Substitutions in a minibinder against PTS transporter subunit EIIB

The target was PTS transporter subunit EIIB from Reinekea.

Target sequence: MPEGGVAAEPADSVQPTAASPEHQQRASALLQELGGKDNVIGVLACATSRLRIELRQETQLDDTVLKTLGVTHVMKISDQVVHLLMGEQAADTEQALQSLLA

Starting binder sequence: GPTVREVFEDFSQFSIEAAFYVDRESKKMSPEERREFLRIWGGIFLTQFPIFLEQVKEAKAAQ

Predicted complex (target, then binder):
């Protein structure tokens, strides 16, 4: 068997652009807490450590559930704009959320 | 990665928005609740500053 594994095995080296399964699971649960795909207008990673979320309508956010998803604190700027402090996970979480919202 | 300027701008934006939020929310609270709320957010700022400094260091190393 030739040792062309380096050139022949891109299976795990397929485009590293996709969010990890862990980030996708976290993003899916977070989206449900935010009221689902139909309630989320926009997502943006800001200040390298938080997500700015724009909502169609206010939703009740469960702090305990959010903490399990990596959200350490929530800043509710208005009824429709919330910032989630997520530390270094913010950028990957934004990417995963944008994928789910597409 | 972000430039040094972008890291500073991001931290400034966080600081301004957090200050606005903390000021507004603390005014809705009893004195006892306000003290605890401010203690928590003071702690949050203390955790964010070392992160910011490390991001500046990383941005400088990448230039």
């Amino acid at each position: 068997m030739p040792e062309g594994g380096v050139a022949a095995e891109p299976a795990d080296s397929v485009q590293p652009t996709a969010a990890s399964p862990e980030h996708q699971q976290r993003a899916s649960a977070l989206l449900q807490e935010l009221g689902g795909k139909d309630n989320v207008i926009g997502v943006l990673a800001c200040a390298t450590s938080r997500l700015r979320i724009e909502l169609r309508q206010e939703t009740q956010l469960d702090d305990t559930v959010l903490k399990t998803l990596g959200v350490t604190h929530v800043m509710k700027i208005s009824d429709q704009v919330v910032h989630l402090l997520m530390g270094e996970q913010a950028a990957d979480t934004e990417q995963a959320l944008q994928s789910l919202l597409a | 990665g972000p430039t040094v300027r972008e890291v500073f701008e991001d931290f400034s934006q966080f600081s301004i928005e957090a200050a606005f939020y903390v000021d507004r929310e603390s005014k809705k609270m009893s004195p006892e609740e306000r003290r605890e709320f401010l203690r928590i957010w003071g702690g949050i700022f203390l955790t964010q500053f070392p992160i910011f400094l490390e991001q500046v260091k990383e941005a400088k190393a990448a230039q």

All structures and binding outcomes here were computed, and none was tested by experiment.

The first trial made Glu17Lys and Tyr21Asn in the binder's first helix, and the predicted change in binding was a decrease from the parent, meaning the best design so far. Glu17 had formed a hydrogen bond with target His83, while Tyr21 had bonded to the backbone of target Val74 and rested against Met75 and Lys76. The variant could not be placed reliably on the target and was dropped. Either the charge reversal or the loss of the ring could have been responsible.

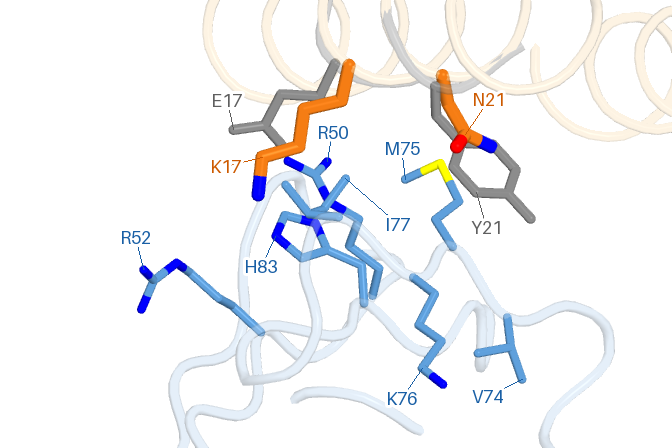
Glu17Lys and Tyr21Asn laid onto the parent's pose near target Arg52, Val74, Met75 and His83, with old side chains gray, new ones orange and target residues blue. Here and below, any dashes link polar atoms that lie close in one sampled model; the text follows the consensus of the predictions, so the two can differ.

The binder with Phe20Ala and Tyr21Phe was predicted to match the parent, which stayed in place. Phe21 lost the hydroxyl's backbone bond but still lay against target Met75 and Lys76, suggesting that the ring mattered more than the hydroxyl. Ala20 gave up only a glancing contact with target Ile77, and binder Trp41 gained one with target His73.

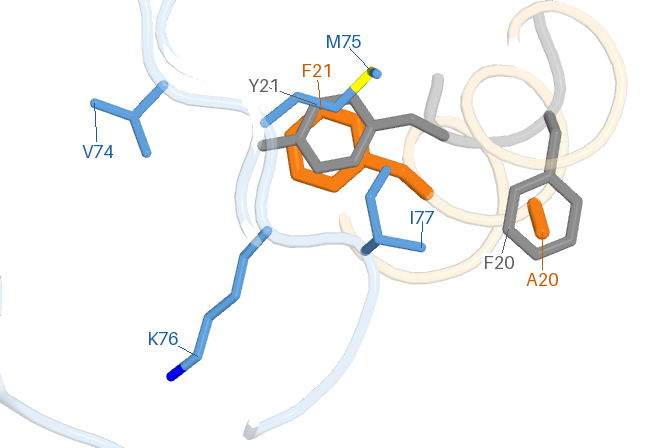
Phe20Ala and Tyr21Phe beside target Val74, Met75, Lys76 and Ile77.

In models of the complex, the Ala18Phe variant bound more favorably than the parent. The small alanine on the first helix had scarcely reached target Met75, whereas the ring packed against it, probably covering more of that nonpolar side chain. Binder Phe20 also settled onto target Ile77, although binder Trp41 left target Leu85. This variant became the parent.

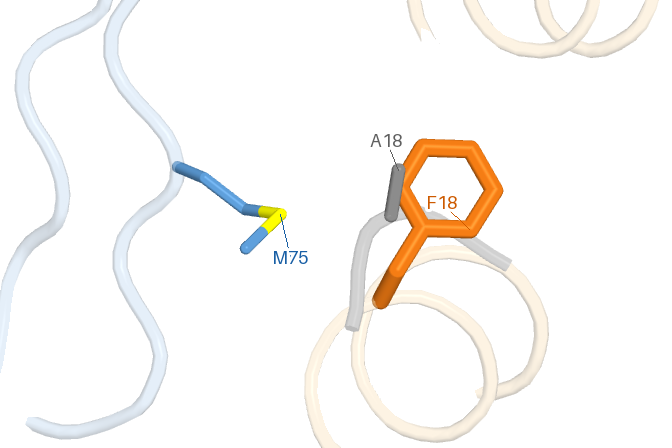
Ala18Phe beside target Met75.

What Glu17Ala and Ile44Thr did, basically, was reduce predicted binding, and neither was kept. Glu17 had made a salt bridge to target Arg52 and a hydrogen bond to His83, and Ile44, on the second helix, had leaned on target His73. No dependable pose emerged for the variant. Shortening one side chain and making the other polar may each have weakened the interface.

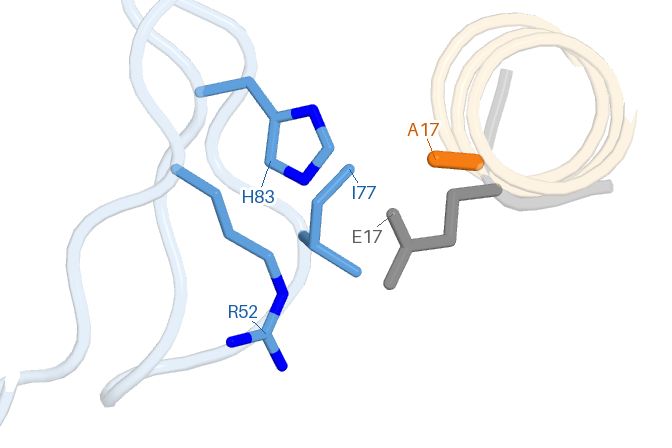
Glu17Ala near target Arg52, Ile77 and His83.

With Ala19Val and Gln48Glu set against the parent, the predicted advantage went to the variant, and both were carried forward. On the second helix, Gln48 had hydrogen-bonded to target Ser49 and Arg50. Glu48 kept the serine bond, packed against the arginine and formed a salt bridge with it. Charge pairing was a plausible cause, but Val19 could have helped indirectly, although position 19 made no lasting target contact before or after.

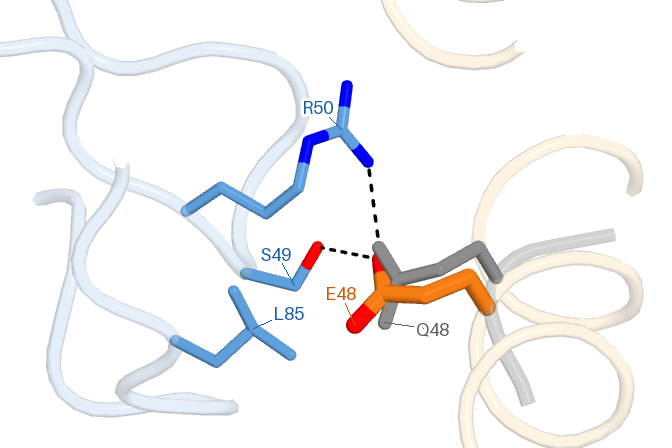
Gln48Glu near target Ser49, Arg50 and Leu85.

Phe14Trp and Glu48Leu were evaluated next, and the result was a far looser predicted binder than the parent. On the first helix, Trp14 touched target Arg50 and Met75 just as Phe14 had. Leu48, however, lost the bonds to target Ser49 and Arg50 and merely grazed Thr48, while binder Glu17 slipped off target Ile77. Removing the polar bonds seemed the likelier cause, though the larger ring may have contributed. The pair was discarded.

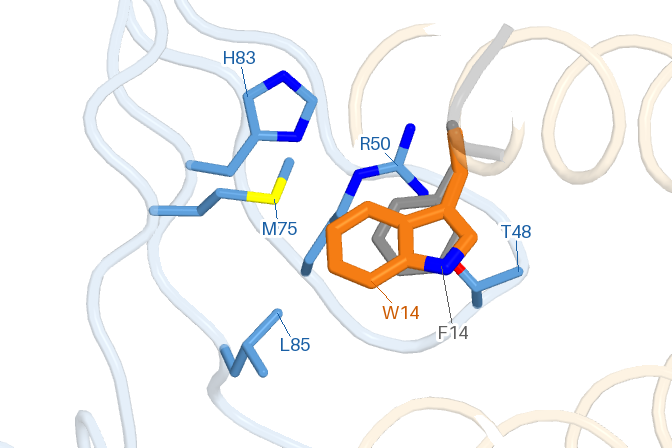
Phe14Trp near target Arg50, Met75, His83 and Leu85.

For Thr47Val and Ile51Leu, both on the second helix, the predicted change in binding was essentially none, and the parent stood. Binder position 47 had no persistent contact with either side chain. Ile51 had packed against target Ala47, whereas Leu51 only brushed Ala47 and Ser49, so that packing appeared to count for little.

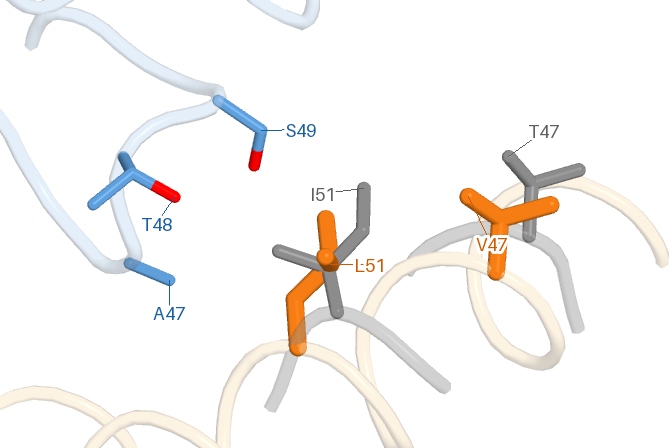
Thr47Val and Ile51Leu with target Ala47, Thr48 and Ser49.

The binder with Ile44Gln and Gln55Glu was predicted to underperform the parent and was set aside. Gln44 retained the contacts with target His73 and Leu85 and added a hydrogen bond to the histidine. Farther along the second helix, Glu55 stayed on target Ala47 and added bonds to Thr48. These gains did not explain the result. One possibility was that the new bonds failed to repay the cost of stripping water from polar groups.

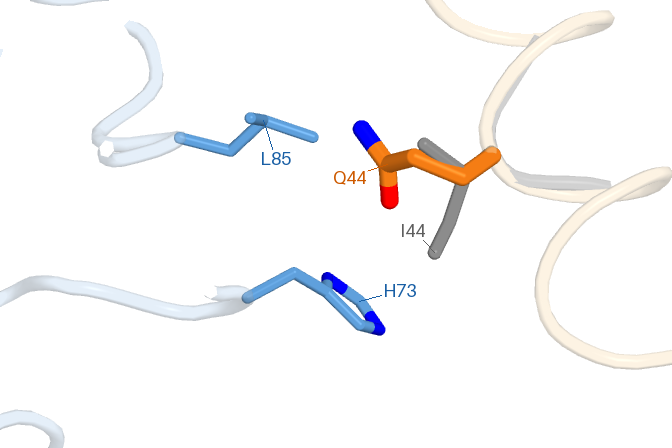
Ile44Gln beside target His73 and Leu85.

When modeled with the target, the variant carrying Tyr21Phe and Trp41Gln bound far less favorably than the parent. It had no trustworthy pose and was rejected. Trp41, on the second helix, had spanned target His73, Val74, Met75 and Leu85, a strand surface that glutamine would struggle to cover. Because Tyr21Phe had been tolerated earlier and had kept its packing then, suspicion fell mainly on losing the tryptophan.

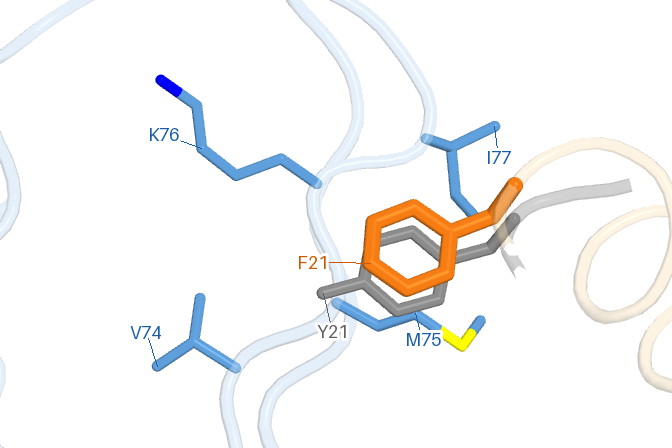
Tyr21Phe near target Val74, Met75, Lys76 and Ile77.

The net effect of Arg24Leu and Ile51Leu was to reduce predicted binding, so the parent was retained. From the first helix, Arg24 had hydrogen-bonded to the backbone of target Lys76 and Ile77. A leucine side chain cannot donate such bonds, and Leu24 lost steady contact. Leu51 traded packing on target Ala47 for light touches on Thr48 and Ser49, but its earlier tolerance made the arginine the more probable loss.

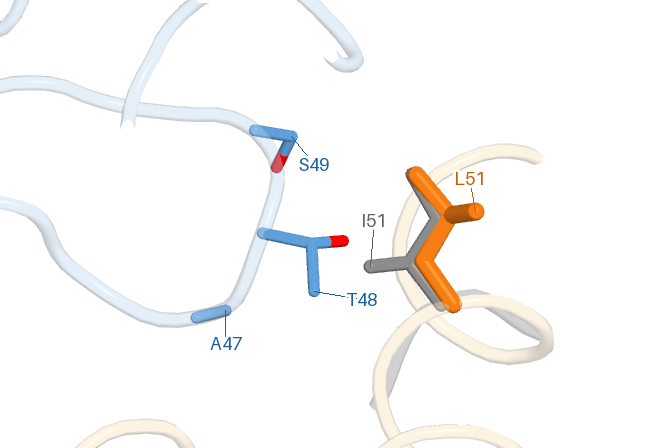
Ile51Leu near target Ala47, Thr48 and Ser49.

Glu17Asp with Met29Leu, compared with the parent, gave a tie in predicted binding and was not adopted. The shorter Asp17 kept its contacts with target Ile77 and His83 but lost the salt bridge to Arg52, which therefore looked dispensable. Binder position 29, in a loop, had no stable target contact in either form.

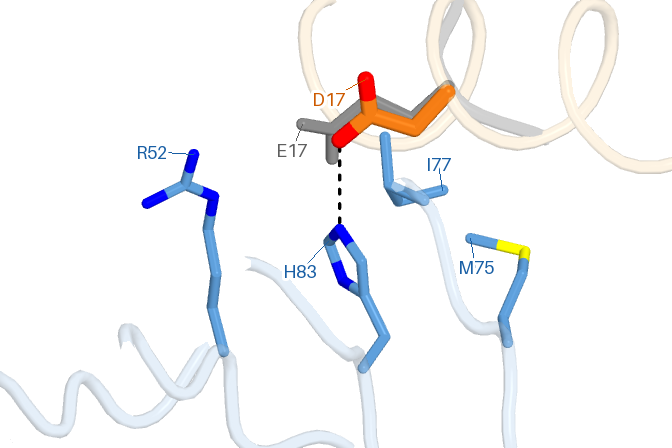
Glu17Asp near target Arg52, Met75, Ile77 and His83.

The next trial evaluated Ile44Val and Gln55Gly, and the resulting design, predicted to bind more tightly, replaced the parent. Val44 preserved the packing against target His73 and Leu85 with one carbon fewer, while Gly55 gave up the contact with target Ala47. A compact nonpolar residue may have fitted position 44 more comfortably, but the contacts offered no clear explanation.

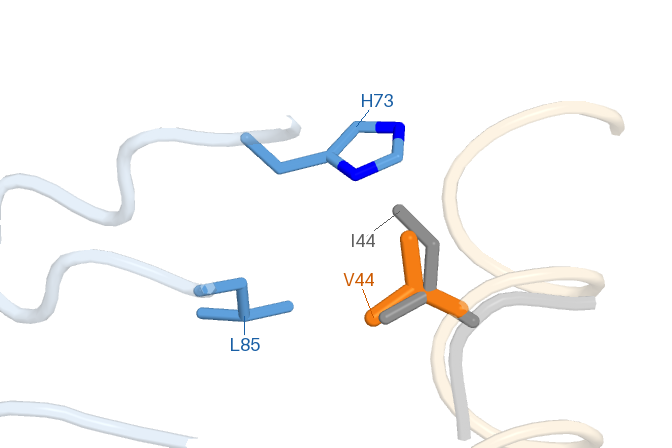
Ile44Val beside target His73 and Leu85.

For Arg24Lys and Glu48Asp, the predicted change in binding was a large decrease, although both preserved charge. Lys24 lost the backbone bonds to target Lys76 and Ile77. Asp48 still bonded to target Ser49 and Arg50, but the binder shifted. Its Asp10, Phe14 and Phe20 lost contacts with target Arg50, Met75 and Ile77, respectively, and new ones formed at target Leu44 and Arg52. Side-chain reach and shape apparently mattered beyond charge, and neither substitution was kept.

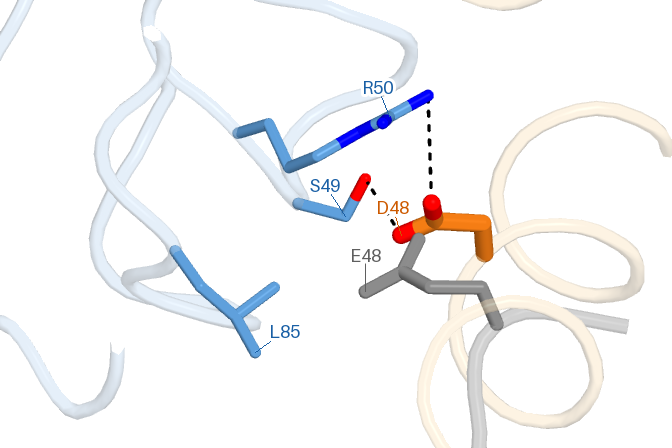
Glu48Asp near target Ser49, Arg50 and Leu85.

The binder with Glu17Leu and Ile51Leu matched the parent in computed binding and did not replace it. Leu17 stayed against target Ile77 without the polar bonds to Arg52 and His83, and position 51 remained marginal. Binder Asp10 gained contacts with target Ala47, perhaps offsetting packing lost by binder Phe18, Val44 and Glu48.

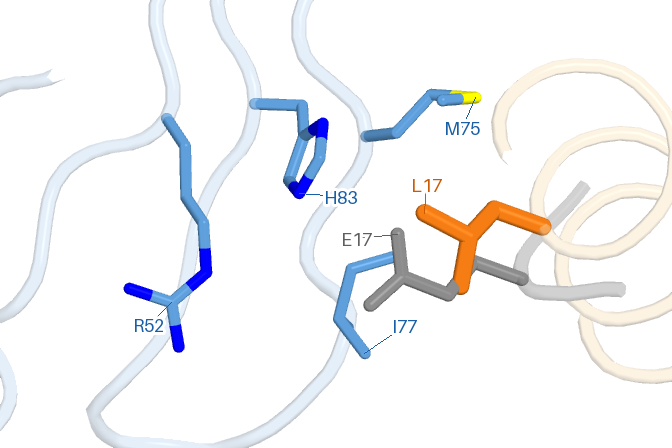
Glu17Leu near target Arg52, Met75, Ile77 and His83.

In the modeled complex, the variant with Glu17Leu and Pro50Arg bound more favorably than the parent, and both were carried forward. Leu17 again kept only target Ile77, and binder position 50 made no regular contact as proline or arginine. Binder Asp10 gained packing on target Ala47, while binder Phe18, Trp41 and Val44 lost it on target Met75, Val74 and Leu85, respectively. The contacts did not account for the gain. Proline disrupts helical hydrogen bonding, so replacing it may have steadied the second helix.

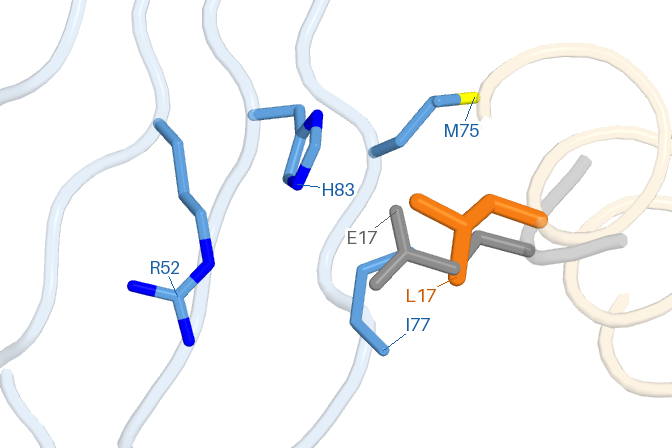
Glu17Leu with target Arg52, Met75, Ile77 and His83.

What Ile51Leu did on its own was leave predicted binding about as it was, and the parent kept isoleucine. Both side chains skimmed target Thr48 and Ser49, with leucine also grazing Gly87. This suggested that Glu17Leu had been nearly neutral when paired with it, and pointed indirectly to Pro50Arg for the preceding gain.

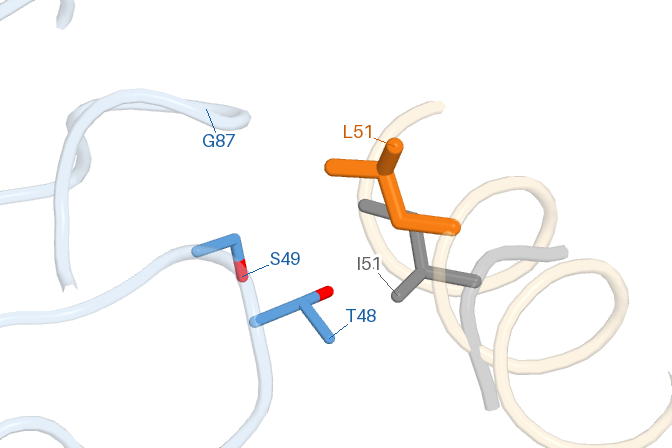
Ile51Leu near target Thr48, Ser49 and Gly87.

Gly55Gln versus the parent was a predicted tie, so glycine remained. Restoring glutamine added a hydrogen bond to target Thr48 where glycine had no steady contact, yet this bond to a loop brought no evident benefit. By inference, the earlier gain from Ile44Val and Gln55Gly owed more to the valine.

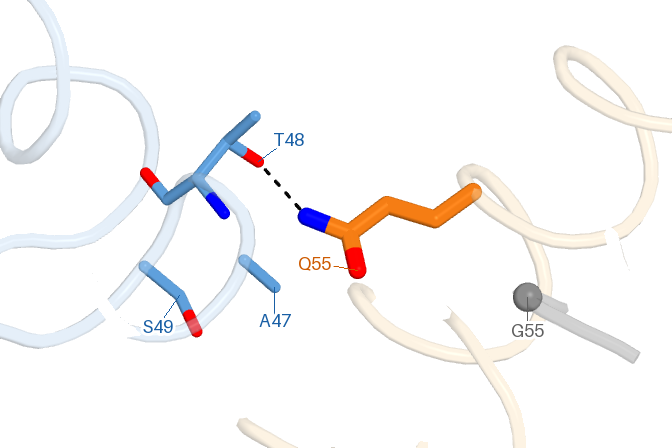
Gly55Gln near target Ala47, Thr48 and Ser49.

When Lys60Leu was evaluated, the resulting binder was predicted to be about as tight as the parent and was not taken forward. Neither residue engaged the target from this site late in the second helix, although binder Ile51 picked up packing against target Ser49.

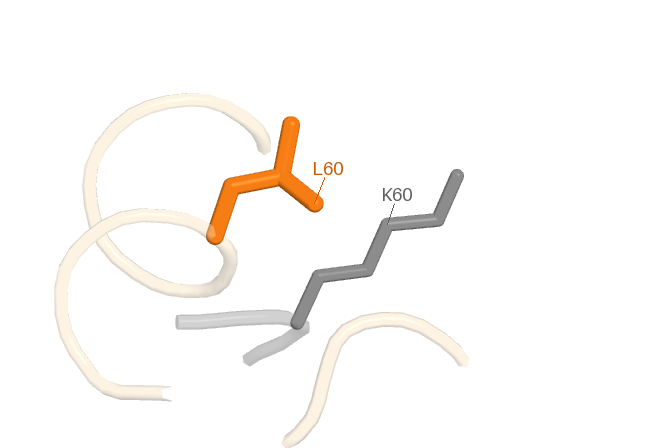
Lys60Leu, with no target residue near enough to be drawn.

For Tyr21Glu and Val44Leu, the predicted change in binding was a large decrease, and the variant, which lacked a reliable pose, was dropped. Tyr21 had bonded to the backbone of target Val74 and covered Met75 and Lys76, while binder Val44 had rested on target His73. As with asparagine, a polar replacement for the ring probably removed useful packing, though the differently branched Leu44 may also have fitted poorly.

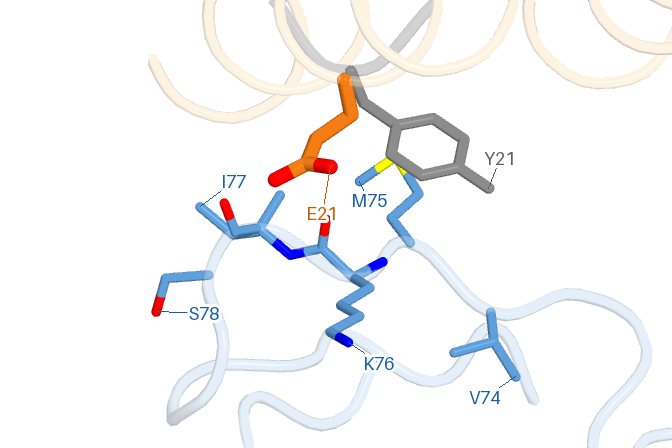
Tyr21Glu laid onto the parent's pose near target Val74, Met75, Lys76 and Ile77.

The best design overall carried Glu17Leu, Ala18Phe, Ala19Val, Ile44Val, Gln48Glu, Pro50Arg and Gln55Gly. It was predicted to bind far better than the starting design, and its interface was modeled with confidence.

Final binder sequence: GPTVREVFEDFSQFSILFVFYVDRESKKMSPEERREFLRIWGGVFLTEFRIFLEGVKEAKAAQ

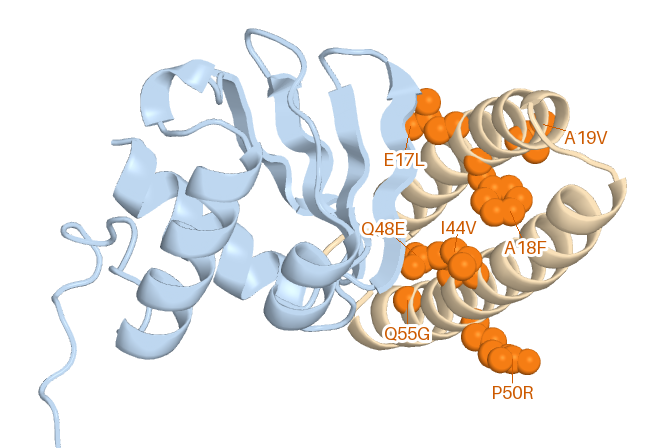
The final complex, with the target pale blue, the binder pale orange and side chains that differ from the start as orange spheres.

Taken together, the predictions favored nonpolar cover over the target's strands at His73, Met75 and Ile77. The binder supplied it with aromatic rings at positions 14, 20 and 21, tryptophan at 41 and a compact valine at 44. Phenylalanine at 18 helped when introduced, although its packing did not persist, and position 17 accepted either an acid or leucine. Around this patch, the favored polar residues were binder Arg24, reaching the backbone of target Lys76 and Ile77, and binder Asp10 and Glu48, which in the final model paired with target Arg50 and Ser49, respectively. A second helix without proline at 50 also appeared preferable, while single substitutions at binder positions 51, 55 and 60 made little difference.

The predictions disfavored designs with polar, nonaromatic replacements at binder positions 21, 41 or 44, and those that replaced Arg24 or Glu48, even with the same charge. Each of those losses came from paired substitutions, so the share of any one position remained an inference.